# A Helical Minibinder for the UPF0102 Protein ENN97_09805

The target is the UPF0102 protein ENN97_09805 from Planctomycetota: MLPRIGRNLGVSRPWPWMRRRLLADRQRLGRWGQRQAERTLTRRGCRTIARNWSAACGELDLVVCETDGTLVFVEVKTRRSEDFAPAEAAVNTKKQRKIARTAKRFLTQYNLSDRPLRFDVVTVILPPYGAPCITHYPAAFVP

The starting binder has 64 residues: EDTEEEKKLFDDFMDDVLKGFDEAVAELKASGKKFSEEEIEALKDAIGNAKAKEYKKKIKALRQ

Predicted structure:
């Protein structure tokens, strides 16, 4: 079971019309969830470096910088309540390797290889009613 | 399936709503007044409805 650190119970809920559209479309839900994760990280002092960065080897959902200069590669998992299982917060070994390779490409391309690194997961769960549940797992894996 | 233009329009709408929420909360905080959770949610509903009305016009025009 992954450690759970940080839960933002004050996160704004989408209004009913938007919620209906998000729950009906997995791609829209995913894009919305990533925005929620970024807003949560920004409120915690992180600064966004990149969004949806792509290379031939893979994609990075969010790259943020903490106040101490640490670069954090954040995988965002967005689900409806009925689709979420606690084990889904884990990133399997194959995905971990893909994220790590893609992060290395990012660091080389932008000449950032000298920075401390961390790999985080944020889960965003949107229930049919009520506030979304956003959970941040710092250092969720070490590739 | 949405076209790339339709995806952008929905994403812009989503960003407008979230920005509007942030601005409204900042204004309430700056006022120094306390507001109930219900009052804040009602304000957010009003902002979201206004933005949705704009989006509906734009998406209809785009698909014409």
């Amino acid at each position: 079971m992954l450690p759970r650190i940080g839960r933002n119970l004050g996160v704004s809920r989408p209004w009913p019309w938007m919620r209906r559209r998000l729950l009906a479309d997995r791609q829209r839900l995913g894009r919305w969830g990533q925005r929620q994760a970024e807003r949560t990280l920004t409120r915690r002092g992180c600064r966004t470096i990149a969004r949806n960065w792509s290379a031939a080897c893979g994609e990075l959902d969010l790259v943020v910088c903490e106040t101490d200069g640490t670069l954090v590669f954040v995988e965002v998992k967005t689900r409806r309540s009925e689709d979420f299982a606690p084990a889904e917060a884990a990133v399997n070994t194959k995905k971990q390797r893909k994220i790590a390779r893609t992060a290395k490409r990012f660091l080389t391309q932008y000449n950032l290889s000298d920075r401390p690194l961390r790999f985080d997961v944020v889960t965003v769960i949107l229930p049919p009613y009520g506030a979304p549940c956003i959970t941040h797992y710092p250092a969720a894996f070490v590739p | 399936e949405d076209t790339e233009e339709e995806k952008k329009l929905f994403d812009d709408f989503m960003d407008d709503v979230l920005k509007g929420f942030d601005e409204a909360v900042a204004e309430l905080k700056a006022s120094g007044k306390k507001f109930s959770e219900e009052e804040i949610e009602a304000l957010k509903d009003a902002i979201g409805n206004a933005k949705a009305k704009e989006y509906k016009k734009k998406i209809k025009a785009l698909r014409q």

The site combines positive charge with hydrophobic surface. Target arginines R13, R28, R31, R35 and R39 pair with acidic binder residues, while target W15, W17, M18, L22 and W32 meet nonpolar groups. The binder's first helix supplies most of the interface, and its second lies along the target segment from S12 to W17.

All structures and binding outcomes described here come from computation, not measurement. Each candidate carries one substitution and is compared with the reference, the best design so far, which is initially the starting binder.

## The R39 salt bridge and its neighborhood

The first candidate changes D to W at position 22, in the first helix, where the aspartate forms a salt bridge with target R39. The substitution is predicted to impair binding. No reliable bound arrangement emerges, so any explanation is an inference: a bulky, neutral indole probably cannot stand in for a small carboxylate.

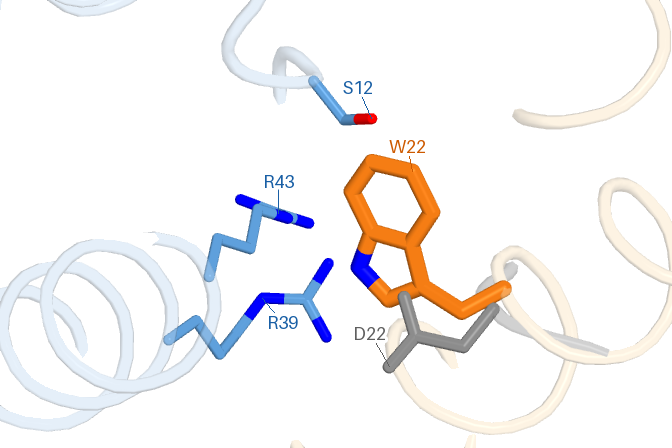
D to W at position 22 on the reference pose, with the old side chain gray, the new one orange, and target S12, R39 and R43 blue. Each close-up shows one of several predicted models, with close polar atoms joined by dashes; the text counts only contacts that most of the models share.

The next substitution, D to K at position 22, replaces the same partner of target R39. This candidate is a poorer predicted binder, and its placement is uncertain. Lysine plausibly turns an attraction to the arginine into a repulsion.

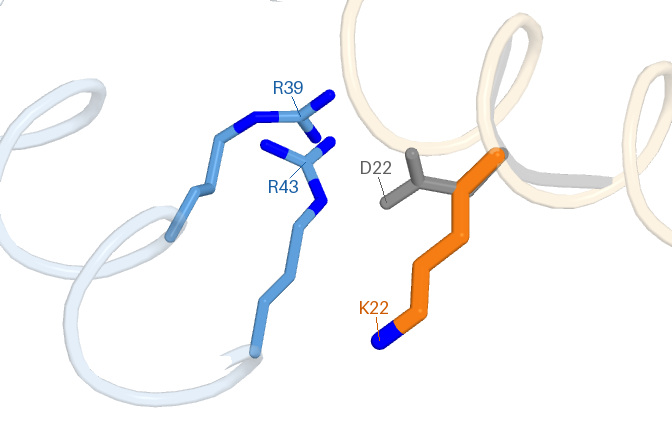
D to K at position 22, overlaid near target R39 and R43.

One residue earlier, F to H at position 21 alters a ring that only grazes target R13. The candidate comes out behind in the prediction, without a dependable pose. So slight a contact does not explain the result, though the more polar histidine may weaken packing within the binder.

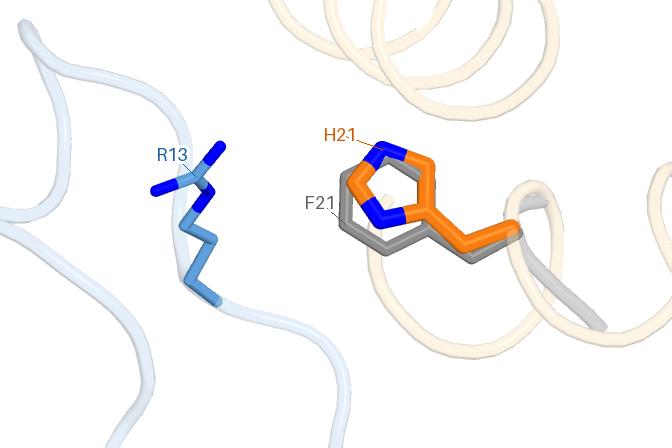
F to H at position 21, overlaid beside target R13.

## Contacts with R31, W15 and R39

Binder D11, in the first helix, lies against target R31 and forms a salt bridge with it. With D to E at position 11, the modelled interface deteriorates and no clear binding mode remains. Glutamate keeps the charge but adds a methylene group, which suggests that the carboxylate's position matters.

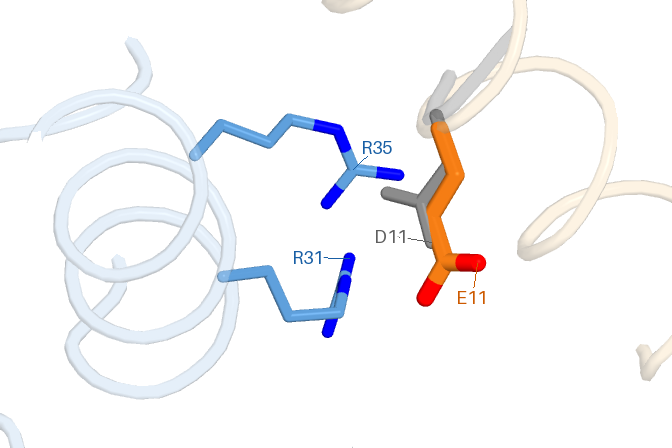
D to E at position 11, overlaid near target R31 and R35.

In the second helix, G to V at position 48 adds a side chain where glycine just brushes target W15. The substitution is predicted to be harmful, and the complex is poorly defined. Branched valine may crowd the tryptophan or the binder's own neighboring helix.

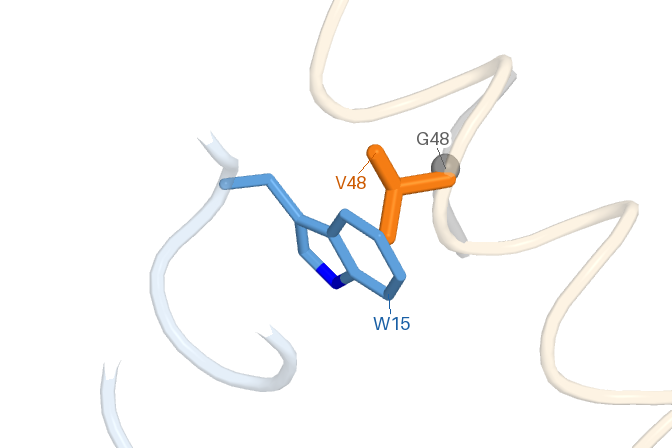
G to V at position 48, overlaid beside target W15.

Substituting D to A at position 22 trims the partner of target R39 to a methyl group. The result is a poorer predicted binder with no settled pose. Alanine suits a helix and is unlikely to clash, so the missing carboxylate is the probable cause.

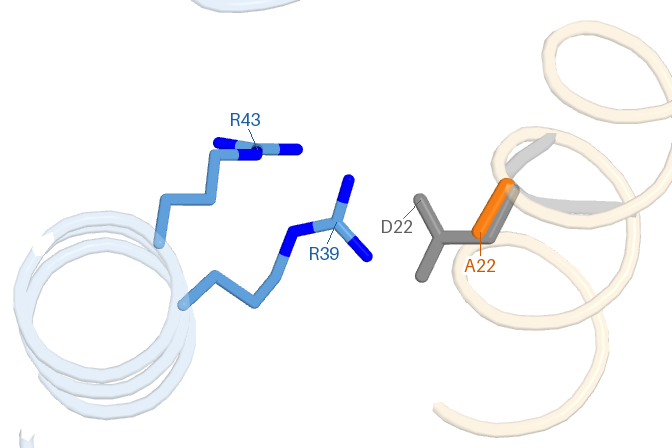
D to A at position 22, overlaid near target R39 and R43.

## The face of the first helix

Binder L18 rests against target R35 and R39. Changing L to F at position 18 is predicted to be harmless but brings no clear gain, so the reference keeps leucine. The ring contacts target S12, R13, P14, W32 and Q36. Binder D15 gains a salt bridge to target R39, binder D45 gains a hydrogen bond to target W15, and binder M14 trades target R35 for L22. Meanwhile, binder K56 leaves target W17. The gains and losses appear to cancel.

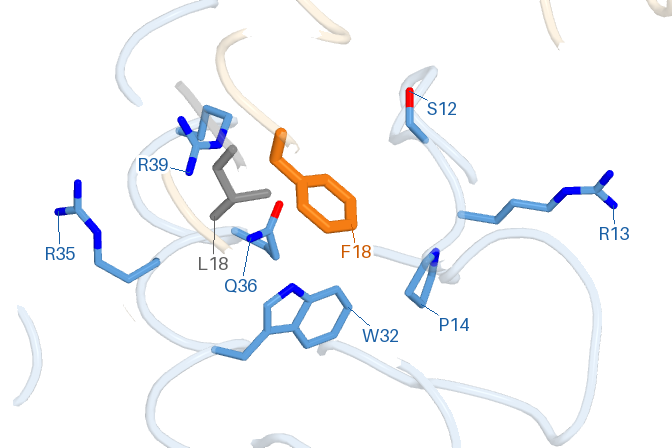
L to F at position 18, among target S12, R13, P14, W32, R35, Q36 and R39.

The substitution D to K at position 11 reverses the charge of the residue paired with target R31. It is predicted to impair binding. The binder cannot be placed with confidence, plausibly because a long, positive side chain now faces arginine where a short acid sat.

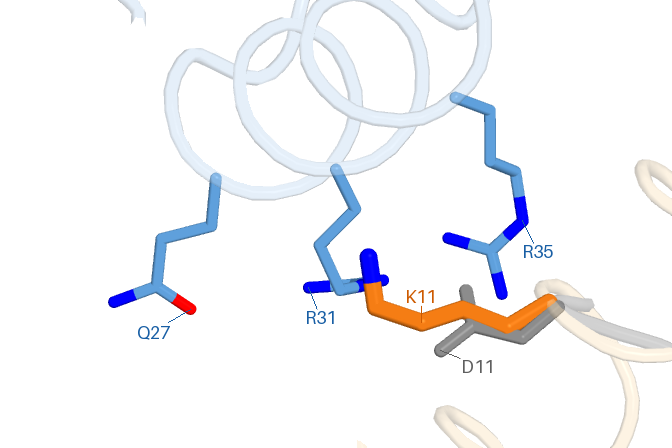
D to K at position 11, overlaid near target Q27, R31 and R35.

One helical turn along, D to E at position 15 lengthens an acid that touches target R35 and pairs with its charge. This candidate comes out behind in the prediction. Its contacts are uncertain, but the added length may carry the carboxylate past its best pairing position.

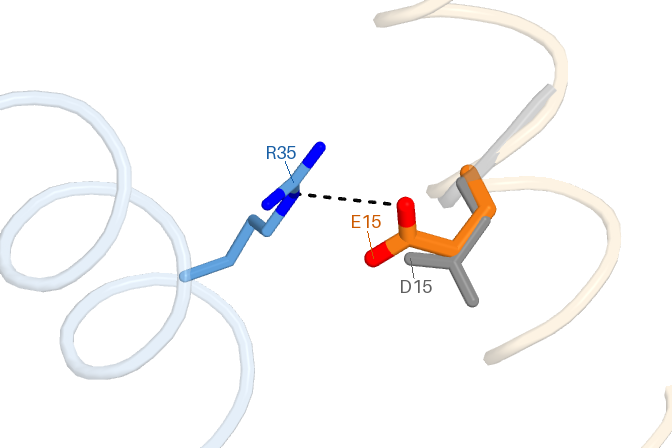
D to E at position 15, beside target R35.

With D to N at position 22, the acid bridging to target R39 becomes an amide. The modelled interface deteriorates, leaving no trustworthy pose. Asparagine has nearly the same shape and can still form hydrogen bonds, so the comparison points to a need for negative charge.

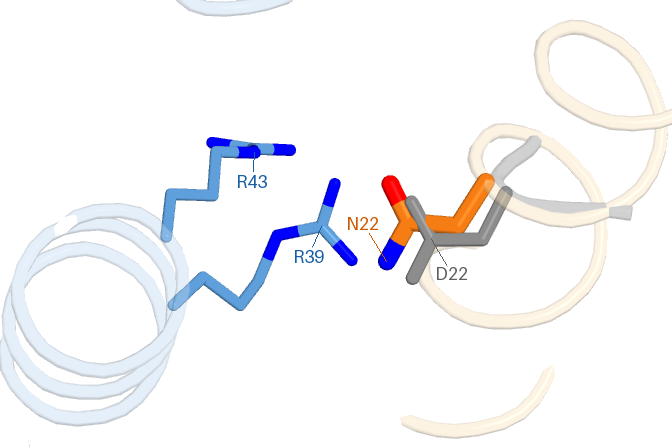
D to N at position 22, overlaid near target R39 and R43.

Binder F10 nestles among target R21, L22 and R28. Changing F to W at position 10 is predicted to be harmful. The bound geometry is unresolved, but the larger indole may not fit a space that accommodates a phenyl ring.

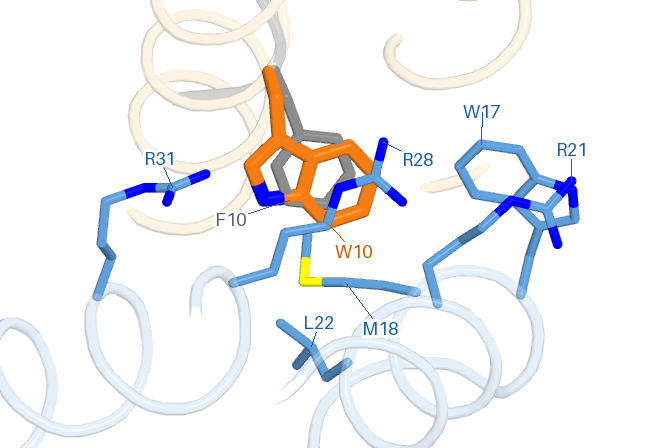
F to W at position 10, overlaid among target W17, M18, R21, L22, R28 and R31.

## Salt bridges from both helices

The substitution D to T at position 11 puts a hydroxyl-bearing side chain in place of the acid at target R31. The candidate is a poorer predicted binder and has no well-defined position on the target. Threonine lacks the charge, and its branching is unfavorable in helices; either could contribute.

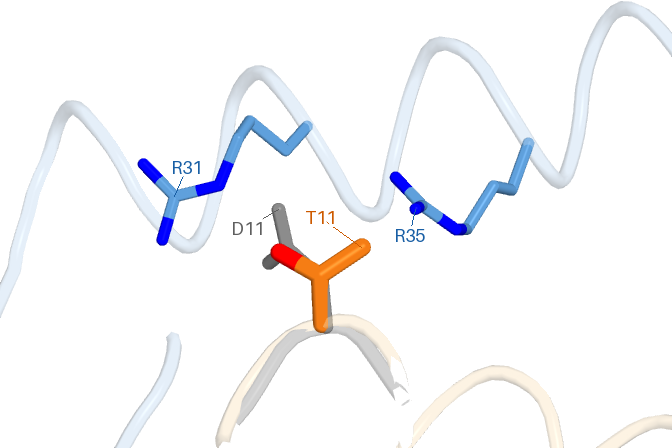
D to T at position 11, overlaid near target R31 and R35.

Changing D to E at position 22 offers target R39 a longer acidic partner. This is predicted to impair binding, and the new contacts cannot be assigned reliably. Together with the other substitutions here, it suggests that both the charge and the short reach of aspartate matter.

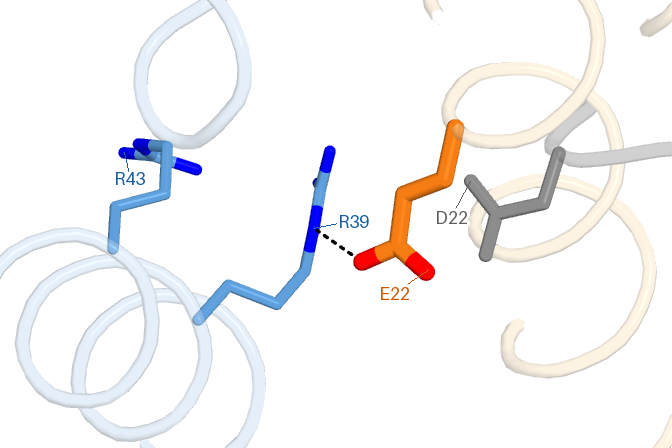
D to E at position 22, near target R39 and R43.

On the second helix, E to D at position 41 shortens the acid that forms a salt bridge with target R13. The candidate comes out behind in the prediction, with its docking in doubt. Aspartate may be too short to reach the arginine.

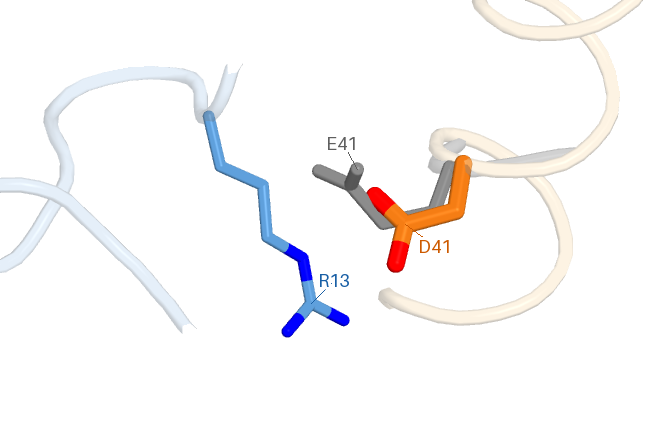
E to D at position 41, overlaid beside target R13.

Another candidate changes D to N at position 11, giving target R31 an amide neighbor in place of an acid. The substitution is predicted to be harmful, and no convincing complex forms. Since glutamate, lysine and threonine also fall behind, this position seems to need a side chain that is both short and negative.

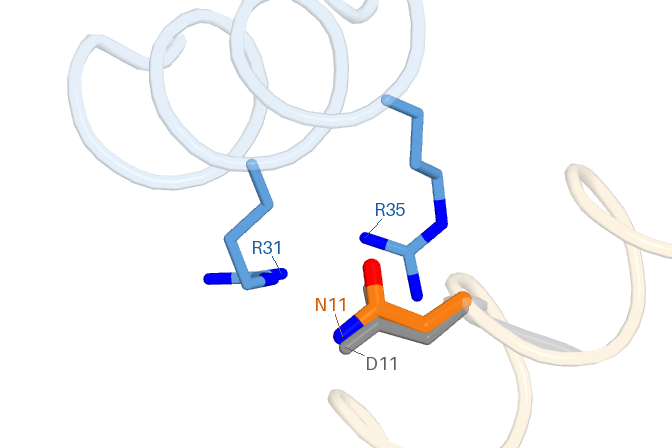
D to N at position 11, overlaid near target R31 and R35.

## The middle of the first helix

The substitution L to Y at position 18 replaces the leucine lying against target R35 and R39. The modelled interface improves greatly, and this candidate becomes the reference. Y18 contacts target W15, M18, Q36 and R39 and forms a hydrogen bond with target W32. Elsewhere, binder K7 meets target R31, and binder V25 and I40 meet target L9, although binder K44 loses its hydrogen bond to target S12.

The phenylalanine candidate offers a useful comparison, because it differs only by the hydroxyl group and makes no predicted difference. An aromatic ring alone therefore seems insufficient. The hydroxyl probably anchors the ring through hydrogen bonding, in an orientation that suits the target's hydrophobic patch.

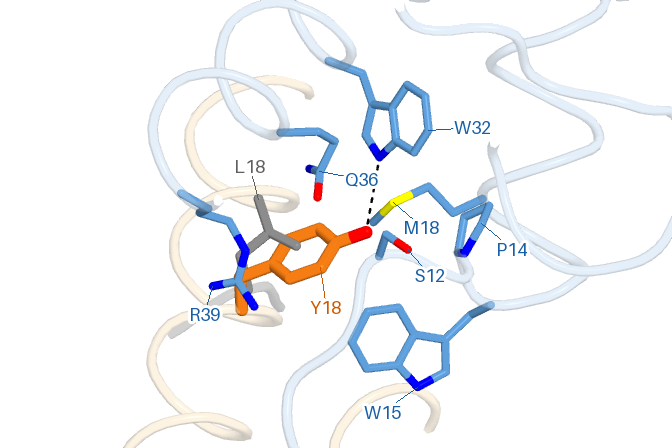
L to Y at position 18, among target S12, P14, W15, M18, W32, Q36 and R39.

With Y18 in place, V to A at position 17 shrinks the adjacent residue, which touches target W15. The candidate is a better predicted binder and becomes the reference, carrying both substitutions. A17 keeps the W15 contact, binder Y18 now also packs against target W32, and binder V25 shifts from target L9 to I5. The smaller side chain may let the helix settle more snugly, and alanine's preference for helices may also help.

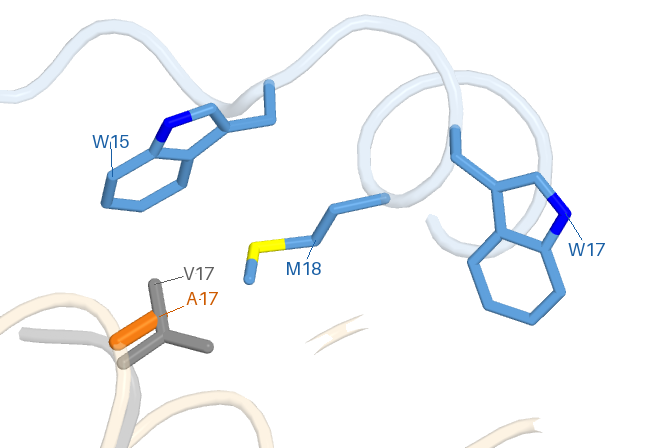
V to A at position 17, near target W15, W17 and M18.

In this new background, D to E at position 15 again lengthens the acid that lies against target R35 and bridges to it. The candidate comes out far behind in the prediction, so D15 stays. E15 makes only glancing contact with R35. That arginine also loses its packing and salt bridge with binder D11, which the reference has, and its contact with binder M14. The short aspartate probably holds R35 where its neighbors can engage it too.

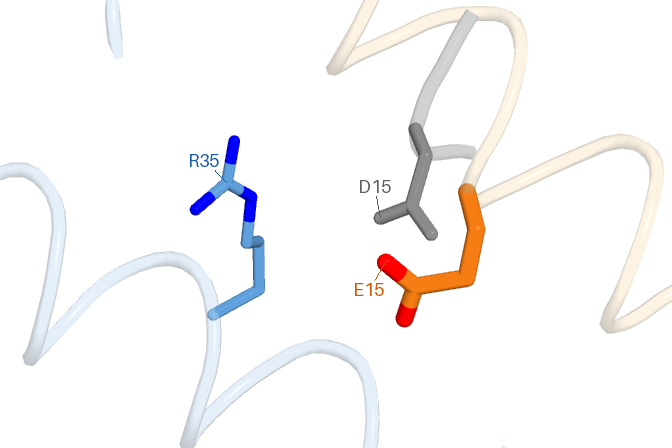
D to E at position 15, shown with target R35.

## What the target asks of a binder

The best design overall has this sequence: EDTEEEKKLFDDFMDDAYKGFDEAVAELKASGKKFSEEEIEALKDAIGNAKAKEYKKKIKALRQ

It combines L to Y at position 18 with V to A at position 17. It is a far better predicted binder than the starting design, and its interface is modelled with confidence.

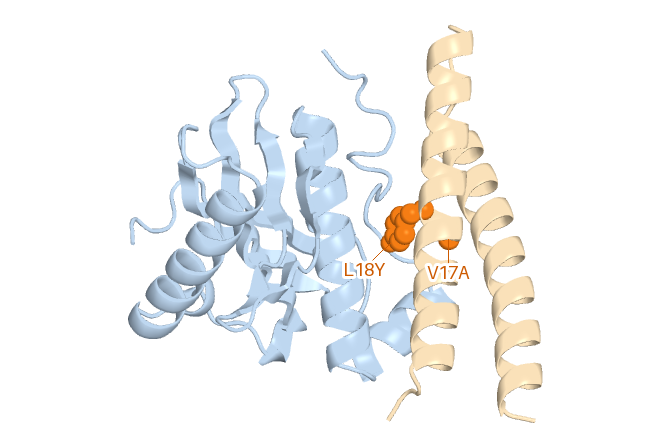
The whole final complex, with the target pale blue, the binder pale orange, and side chains that differ from the start as orange spheres.

The predictions favor a hydrophobic center bordered by precisely placed acids. At binder position 18 they favor tyrosine, which packs among target W15, M18 and W32 and, in the final model, hydrogen bonds to W32 and the backbone of target S12. Beside it, position 17 does better with a small alanine. Binder F10, F13, M14 and F21 extend the nonpolar face, binder Y55 and K56 cover target W17, and binder V25 and I40 reach the target loop around I5. Of these supporting residues, only F10 and F21 are tested by substitution.

Around this center, the predictions favor aspartate at binder position 11 for target R31 and R35, at 15 for R35 and at 22 for R39, with the longer glutamate at 41 for target R13. They argue against neutralizing or reversing the charge at 11 or 22, enlarging F10 to tryptophan or G48 to valine, and placing histidine at 21. They also disfavor exchanging aspartate and glutamate at any of these acidic positions: against this target's arginines, side-chain length appears to matter along with charge.